Side chain swaps in a minibinder against Pantoea hemolysin expression modulating protein

The target was hemolysin expression modulating protein from Pantoea.

Target sequence: MTKTDWLMKFRRCHTLATLETVYEHLSYKVNDDEGYAMTQAYDHRKAEFAAGKLFDRVPGYVWRFVK

Starting minibinder: SYTKEDLRIFESFYKILRRVDRLFKRVDASDSLKEKERLLKEIDRILEKAKASIAREKPKLTKKGREKLRHDVLLPSWVRQMKVEYIRAAQ

Here is the predicted structure of the unmutated complex.
């Protein structure tokens, strides 16, 4: 799965808390080969929650608000 | 449960991540773009060496140990690697 594939899955999460639970669960199970793309998508989705909107590419300034 | 060798390997990588986190704190504290970039390059170097070490140590772990290393070390090291990129992009 690509980053985009993972992002589309993570966009099904309604809250940051749900995203964190799903990512935590997957971090024990995902293949190392897919882990990078999954982590990119997780960070991207966190940025979307922080900004309150969706992005194709997260603007640089948004990362200041992501924990 | 984890073997003694599993635990030793985890601890060695936890030390590396703590060192990286101390460097990020210095990046946050600096007002100098030159000093920030110097520190970010050092973080990059440490994380790149850590990836090579993960590959070398991984065969020594139990199956359960490999899962924990992924959760505790591998994925968090990628988060830190991406954070370097985000800091550069935000400047």
């Amino acid at each position: 799965m690509t980053k985009t594939d993972w992002l589309m899955k993570f966009r099904r999460c309604h809250t940051l808390a749900t995203l964190e639970t799903v990512y935590e669960h997957l971090s024990y199970k995902v293949n190392d080969d897919e882990g990078y793309a999954m982590t990119q998508a997780y960070d991207h989705r966190k940025a979307e929650f922080a900004a309150g909107k969706l992005f194709d590419r997260v603007p640089g300034y948004v990362w200041r608000f992501v924990k | 449960s984890y073997t003694k060798e599993d635990l030793r390997i985890f601890e060695s990588f936890y030390k590396i991540l703590r060192r990286v986190d101390r460097l990020f704190k210095r990046v946050d504290a600096s007002d100098s773009l030159k000093e920030k970039e110097r520190l970010l390059k050092e973080i990059d170097r440490i994380l790149e060496k850590a990836k090579a070490s993960i590959a070398r140590e991984k065969p020594k772990l139990t199956k359960k140990g490999r899962e924990k290393l992924r959760h505790d070390v591998l994925l968090p090291s990628w988060v830190r690697q991406m954070k370097v990129e985000y800091i550069r992009a935000a400047q």

All structures and binding effects described here were predicted by a model, and none was measured at the bench.

Trial 1 changed the binder's glutamate 67 to isoleucine and glutamate 85 to aspartate. Glu67 had only grazed target Tyr28, and Glu85 had no steady partner. Predicted binding was weaker, and the variant could not be placed reliably on the target. Such sparse original contacts did not explain the loss.

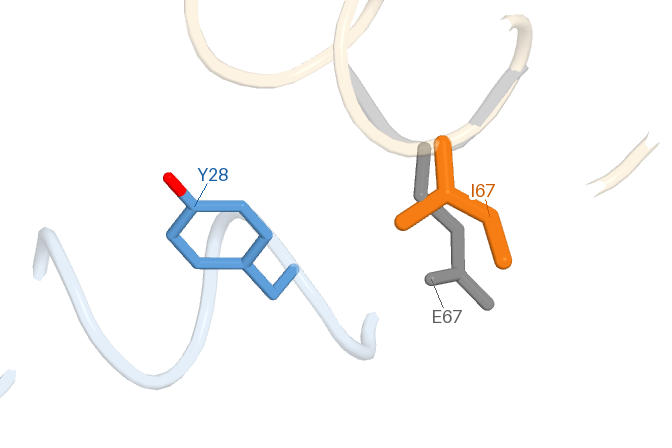
Glutamate 67 to isoleucine beside target Tyr28, with the old side chain in gray, the new one in orange and the target in blue. Dashes in these pictures mark polar contacts in a single prediction; the text counts only contacts that most of the models share.

Trial 2, again from the starting design, swapped both glutamate 67 and histidine 71 to arginine. His71 had hydrogen bonded to target Glu24 and Tyr28 and rested against that tyrosine, which Glu67 brushed. The variant came out far behind in the prediction, with no dependable binding position. Arginine may have been too long for the histidine's site, though either swap could have been responsible.

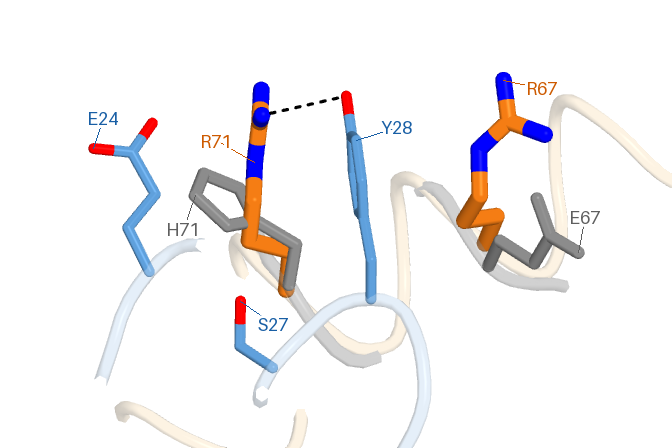
Histidine 71 and glutamate 67 to arginine, with target Glu24, Ser27 and Tyr28.

Trial 3 changed lysine 68 to tryptophan and alanine 89 to asparagine. Lys68 had made no lasting contact, while Ala89 just reached target Gly60. The predicted effect was strongly negative. No clear complex emerged, and the contacts offered no obvious reason.

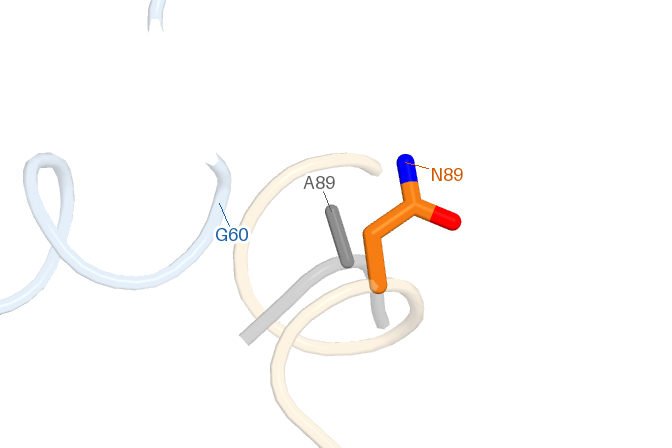
Alanine 89 to asparagine near target Gly60, overlaid on the earlier pose.

Trial 4 paired glutamate 67 to tryptophan with alanine 90 to tyrosine. Glu67 had lain at the edge of target Tyr28, and the backbone of Ala90 had hydrogen bonded to target Arg64. This was expected to be a much weaker binder, and its placement was uncertain. Large rings might have crowded either end of the interface.

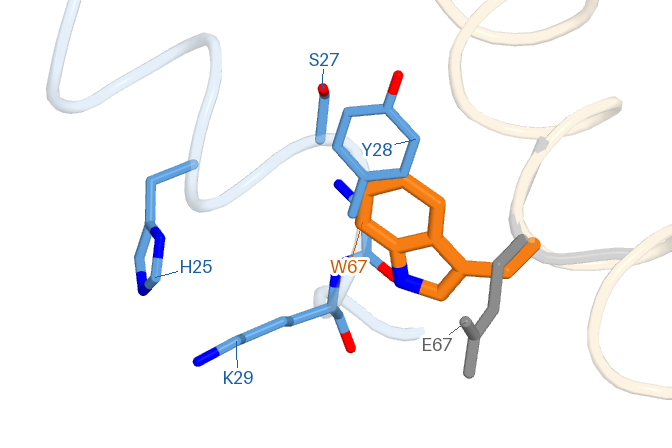
Glutamate 67 to tryptophan near target His25, Tyr28 and Lys29, overlaid on the earlier pose.

Trial 5 swapped arginine 70 to glutamine and leucine 74 to aspartate. Arg70 had formed a salt bridge with target Asp32 and hydrogen bonds to the target backbone at Tyr28 and Val30, while Leu74 leaned on the same aspartate. Predicted binding was far weaker, with no settled arrangement of the chains. Removing a positive charge and adding a negative one beside target Asp32 probably turned attraction into repulsion.

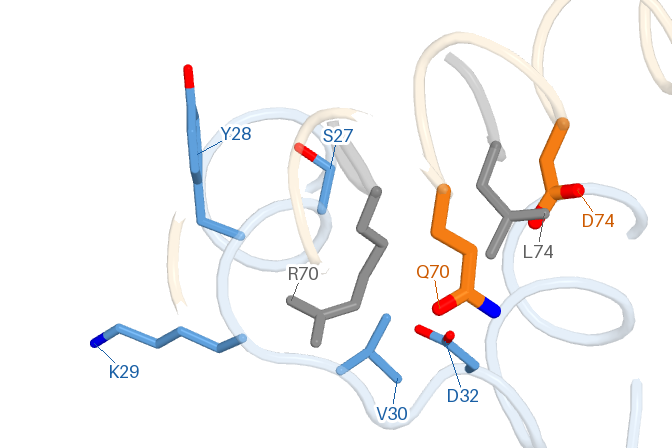
Arginine 70 to glutamine and leucine 74 to aspartate near target Tyr28, Val30 and Asp32, overlaid on the earlier pose.

Trial 6 made a single swap, histidine 71 to asparagine, at the residue that hydrogen bonded to target Glu24 and Tyr28. The predicted effect was large and negative, and the model found no convincing fit. Asparagine can also hydrogen bond, so the histidine's reach and ring shape likely mattered as well as its polarity.

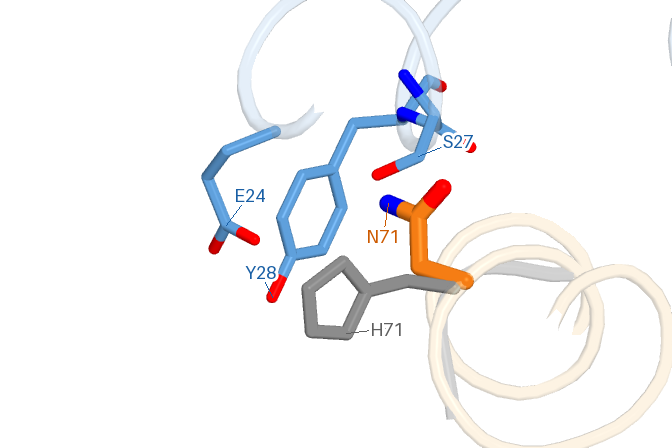
Histidine 71 to asparagine near target Glu24, Ser27 and Tyr28, overlaid on the earlier pose.

Trial 7 changed lysine 58 to histidine and glutamine 81 to glutamate. Lys58, on the binder's second helix, had made a salt bridge with target Asp32, and Gln81 had skimmed target Tyr36. The pair fell far behind in the prediction and lacked a reliable pose. Histidine is mostly uncharged at neutral pH, so a lost salt bridge was one plausible cause.

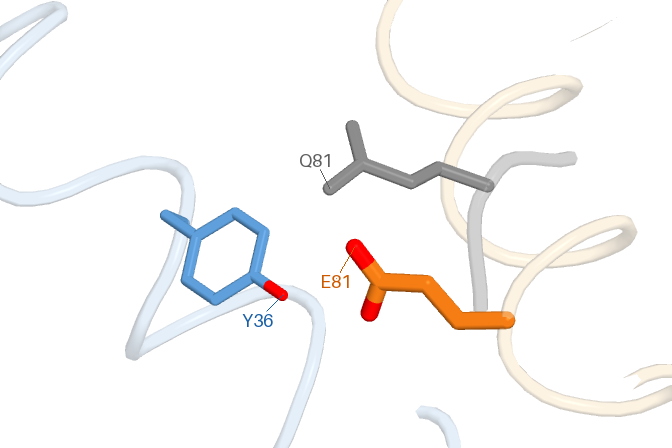
Glutamine 81 to glutamate beside target Tyr36, overlaid on the earlier pose.

Trial 8 swapped arginine 70 to lysine and histidine 71 to valine. Between them, the old residues had held target Glu24, Tyr28, Val30 and Asp32. Predicted binding was much weaker, and the new contacts could not be assigned with confidence. Lysine kept the charge but offered fewer hydrogen bond donors, and valine's side chain offered none, which probably undid the polar network.

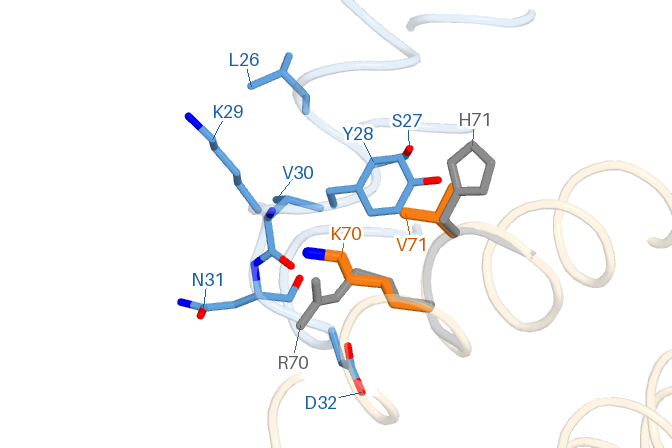
Arginine 70 to lysine and histidine 71 to valine near target Tyr28, Val30 and Asp32, overlaid on the earlier pose.

Trial 9 changed only glutamine 81 to phenylalanine, where the glutamine had lightly touched target Tyr36. The predicted effect was sharply negative, leaving no trustworthy pose. A rigid ring may have fitted poorly beside that tyrosine. The starting design remained the best design so far.

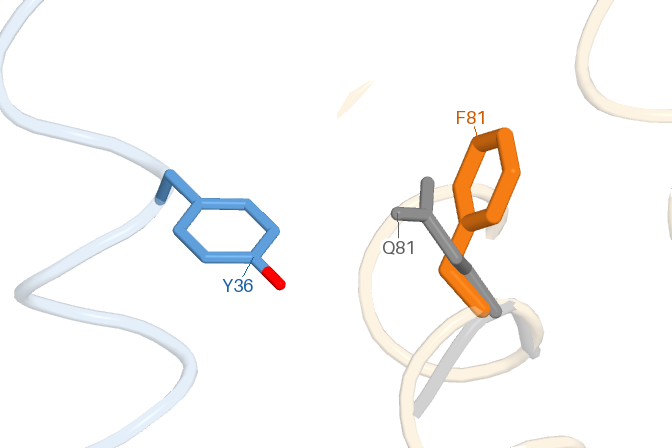
Glutamine 81 to phenylalanine beside target Tyr36, overlaid on the earlier pose.

Trial 10 swapped tryptophan 78 to tyrosine and tyrosine 86 to arginine. Trp78 had lain against target Gly35 and Tyr36, while Tyr86 had hydrogen bonded to target Asp43 and touched target Trp63. Predicted binding was far stronger, making this the best design so far. Tyr78 kept the old contacts and added target Thr39. Arg86 stayed against target Trp63 and formed a salt bridge with target Asp43, although binder Ala90 lost its backbone hydrogen bond. Charge pairing and a better seated ring were both plausible contributors, and the trial did not separate them.

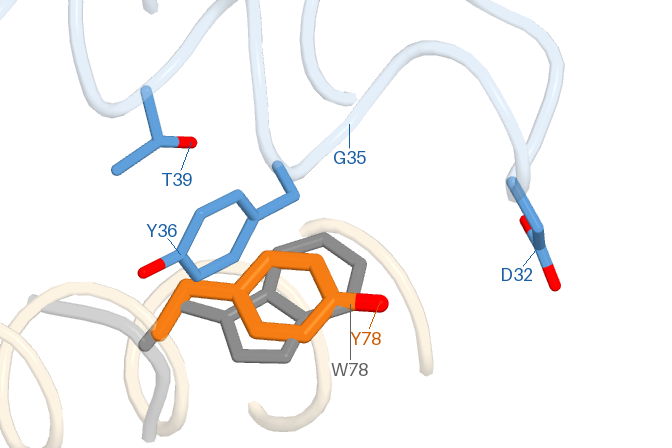
Tryptophan 78 to tyrosine, with target Asp32, Gly35, Tyr36 and Thr39.

Trial 11 added lysine 58 to methionine and glutamate 67 to leucine to that design, in which Lys58 paired with target Asp32 and Glu67 rested on target Tyr28. The variant came out behind in the prediction and was dropped. Both new side chains made only glancing contact with those partners. The lost salt bridge and looser packing probably outweighed the return of binder Ala90's hydrogen bond.

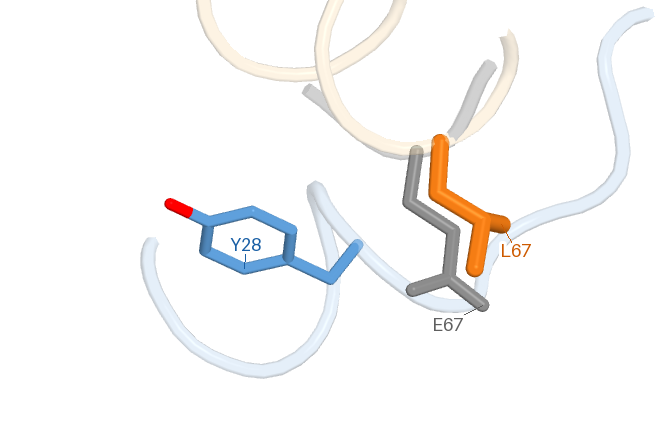
Glutamate 67 to leucine beside target Tyr28.

Trial 12 changed glutamate 67 to tyrosine and arginine 70 to phenylalanine. Glu67 had touched target Tyr28, and Arg70 had bonded to target Asp32 and the nearby backbone. The result was expected to be a far weaker binder and was not kept. Tyr67 found no steady partner. Phe70 lay against target Val30, Asn31 and Asp32 without arginine's polar bonds, and binder Leu74 lost its contact with that aspartate. Packing alone seemed a poor substitute here, though the swap at 67 may also have hurt.

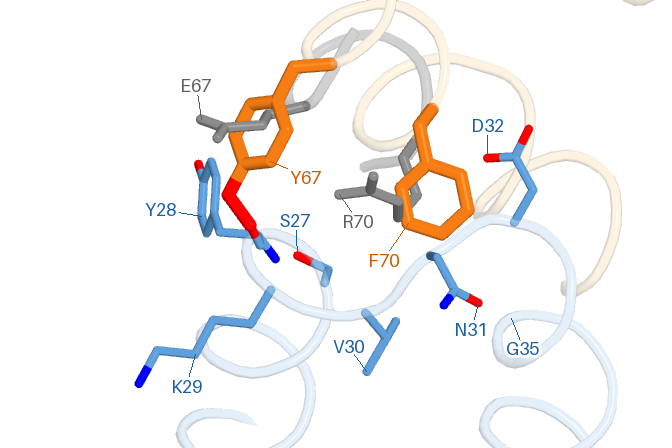
Arginine 70 to phenylalanine and glutamate 67 to tyrosine, with target Tyr28, Val30, Asn31 and Asp32.

Trial 13 swapped methionine 82 to arginine. The methionine had spanned target Tyr36, Thr39, Gln40 and Asp43. The predicted effect was positive, and the swap joined the best design so far. Arg82 lay along target Gln40 and formed its own salt bridge with target Asp43. Arginine likely suited this spot because it supplied a long chain for packing and a charge to match the aspartate.

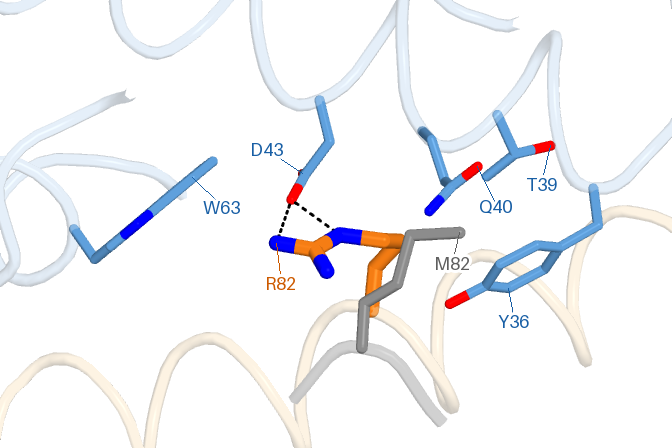
Methionine 82 to arginine, with target Tyr36, Thr39, Gln40 and Asp43.

Trial 14 changed both leucine 75 and glutamine 81 to methionine. Leu75 had nestled against target Tyr23, Ser27 and Val30, and Gln81 by now rested on target Tyr36. The variant came out ahead in the prediction, and both swaps were carried forward. Met75 kept the leucine's partners and also reached target Gly35, Met81 stayed on target Tyr36, and binder Arg82 gained contact with target Thr39. Flexible, unbranched side chains may have followed this surface more closely, though neither swap was tested alone.

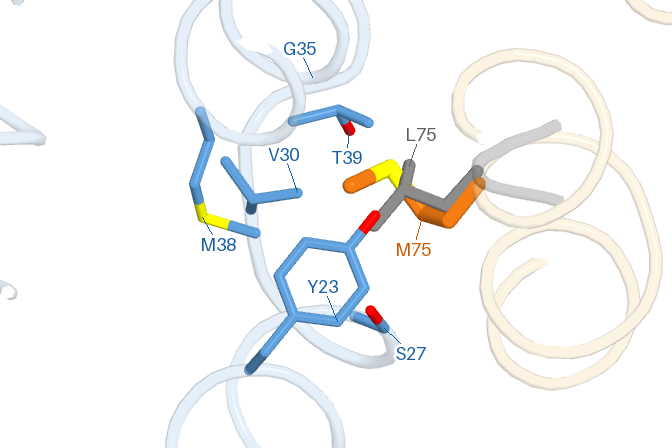
Leucine 75 to methionine, with target Tyr23, Ser27, Val30 and Gly35.

Trial 15 swapped arginine 82 to valine and arginine 86 to lysine. Both arginines had formed salt bridges with target Asp43. Arg86 had also touched target Trp63 and Val66 and hydrogen bonded to the backbone of target Lys67. Predicted binding was weaker, so the arginines stayed. Val82 preserved the packing but lost the salt bridge, while Lys86 held on to only target Asp43 and Trp63. Either set of losses could have accounted for the decline.

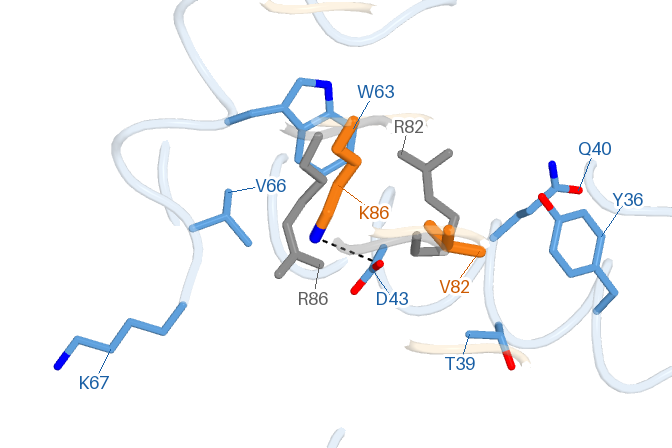
Arginine 82 to valine and arginine 86 to lysine, with target Asp43, Trp63, Val66 and Lys67.

Trial 16 changed arginine 82 to threonine alone. Arg82 had covered target Tyr36, Thr39 and Gln40 and paired with target Asp43. The predicted effect was negative, and the swap was discarded. Thr82 kept the other partners but no longer reached the aspartate. New hydrogen bonds from binder Glu85 to target Tyr36 and Gln40 apparently did not compensate, which supported the value of a long, positive side chain at 82.

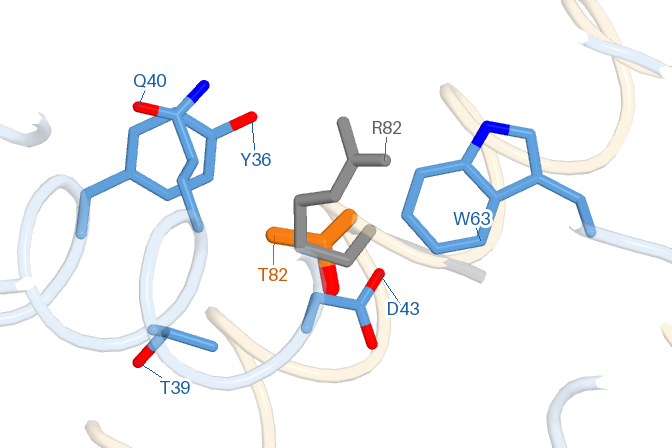
Arginine 82 to threonine, with target Tyr36, Thr39, Gln40 and Asp43.

The best design overall came from trial 14 and was expected to be a far stronger binder than the start, with a confidently modelled interface. It carried leucine 75 to methionine, tryptophan 78 to tyrosine, glutamine 81 to methionine, methionine 82 to arginine and tyrosine 86 to arginine.

Final sequence: SYTKEDLRIFESFYKILRRVDRLFKRVDASDSLKEKERLLKEIDRILEKAKASIAREKPKLTKKGREKLRHDVLMPSYVRMRKVERIRAAQ

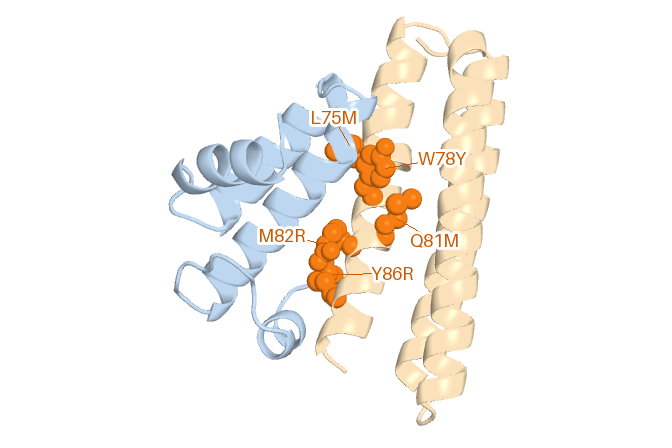
The whole final complex, with the target in pale blue, the binder in pale orange and the changed side chains as orange spheres.

The predictions favored an interface carried mainly by the binder's third helix, with positive charges facing two target aspartates. Binder Lys58 and Arg70 met target Asp32, and binder Arg82 and Arg86 met target Asp43. Single swaps gave the clearest support for arginine at 82 and for histidine at 71, against target Glu24 and Tyr28. Between the charged patches, the favored design used uncharged side chains for packing: leucine at 74, methionine at 75 and 81, and tyrosine at 78, though the evidence for these came from paired swaps.

The predictions argued against replacing binder His71, putting phenylalanine at 81 or shortening Arg82. Less directly, they disfavored removing positive charge or adding an acid near target Asp32. Every variant that replaced binder Glu67 also fell behind, always alongside another swap, so even a position with little target contact could not be assumed safe to change.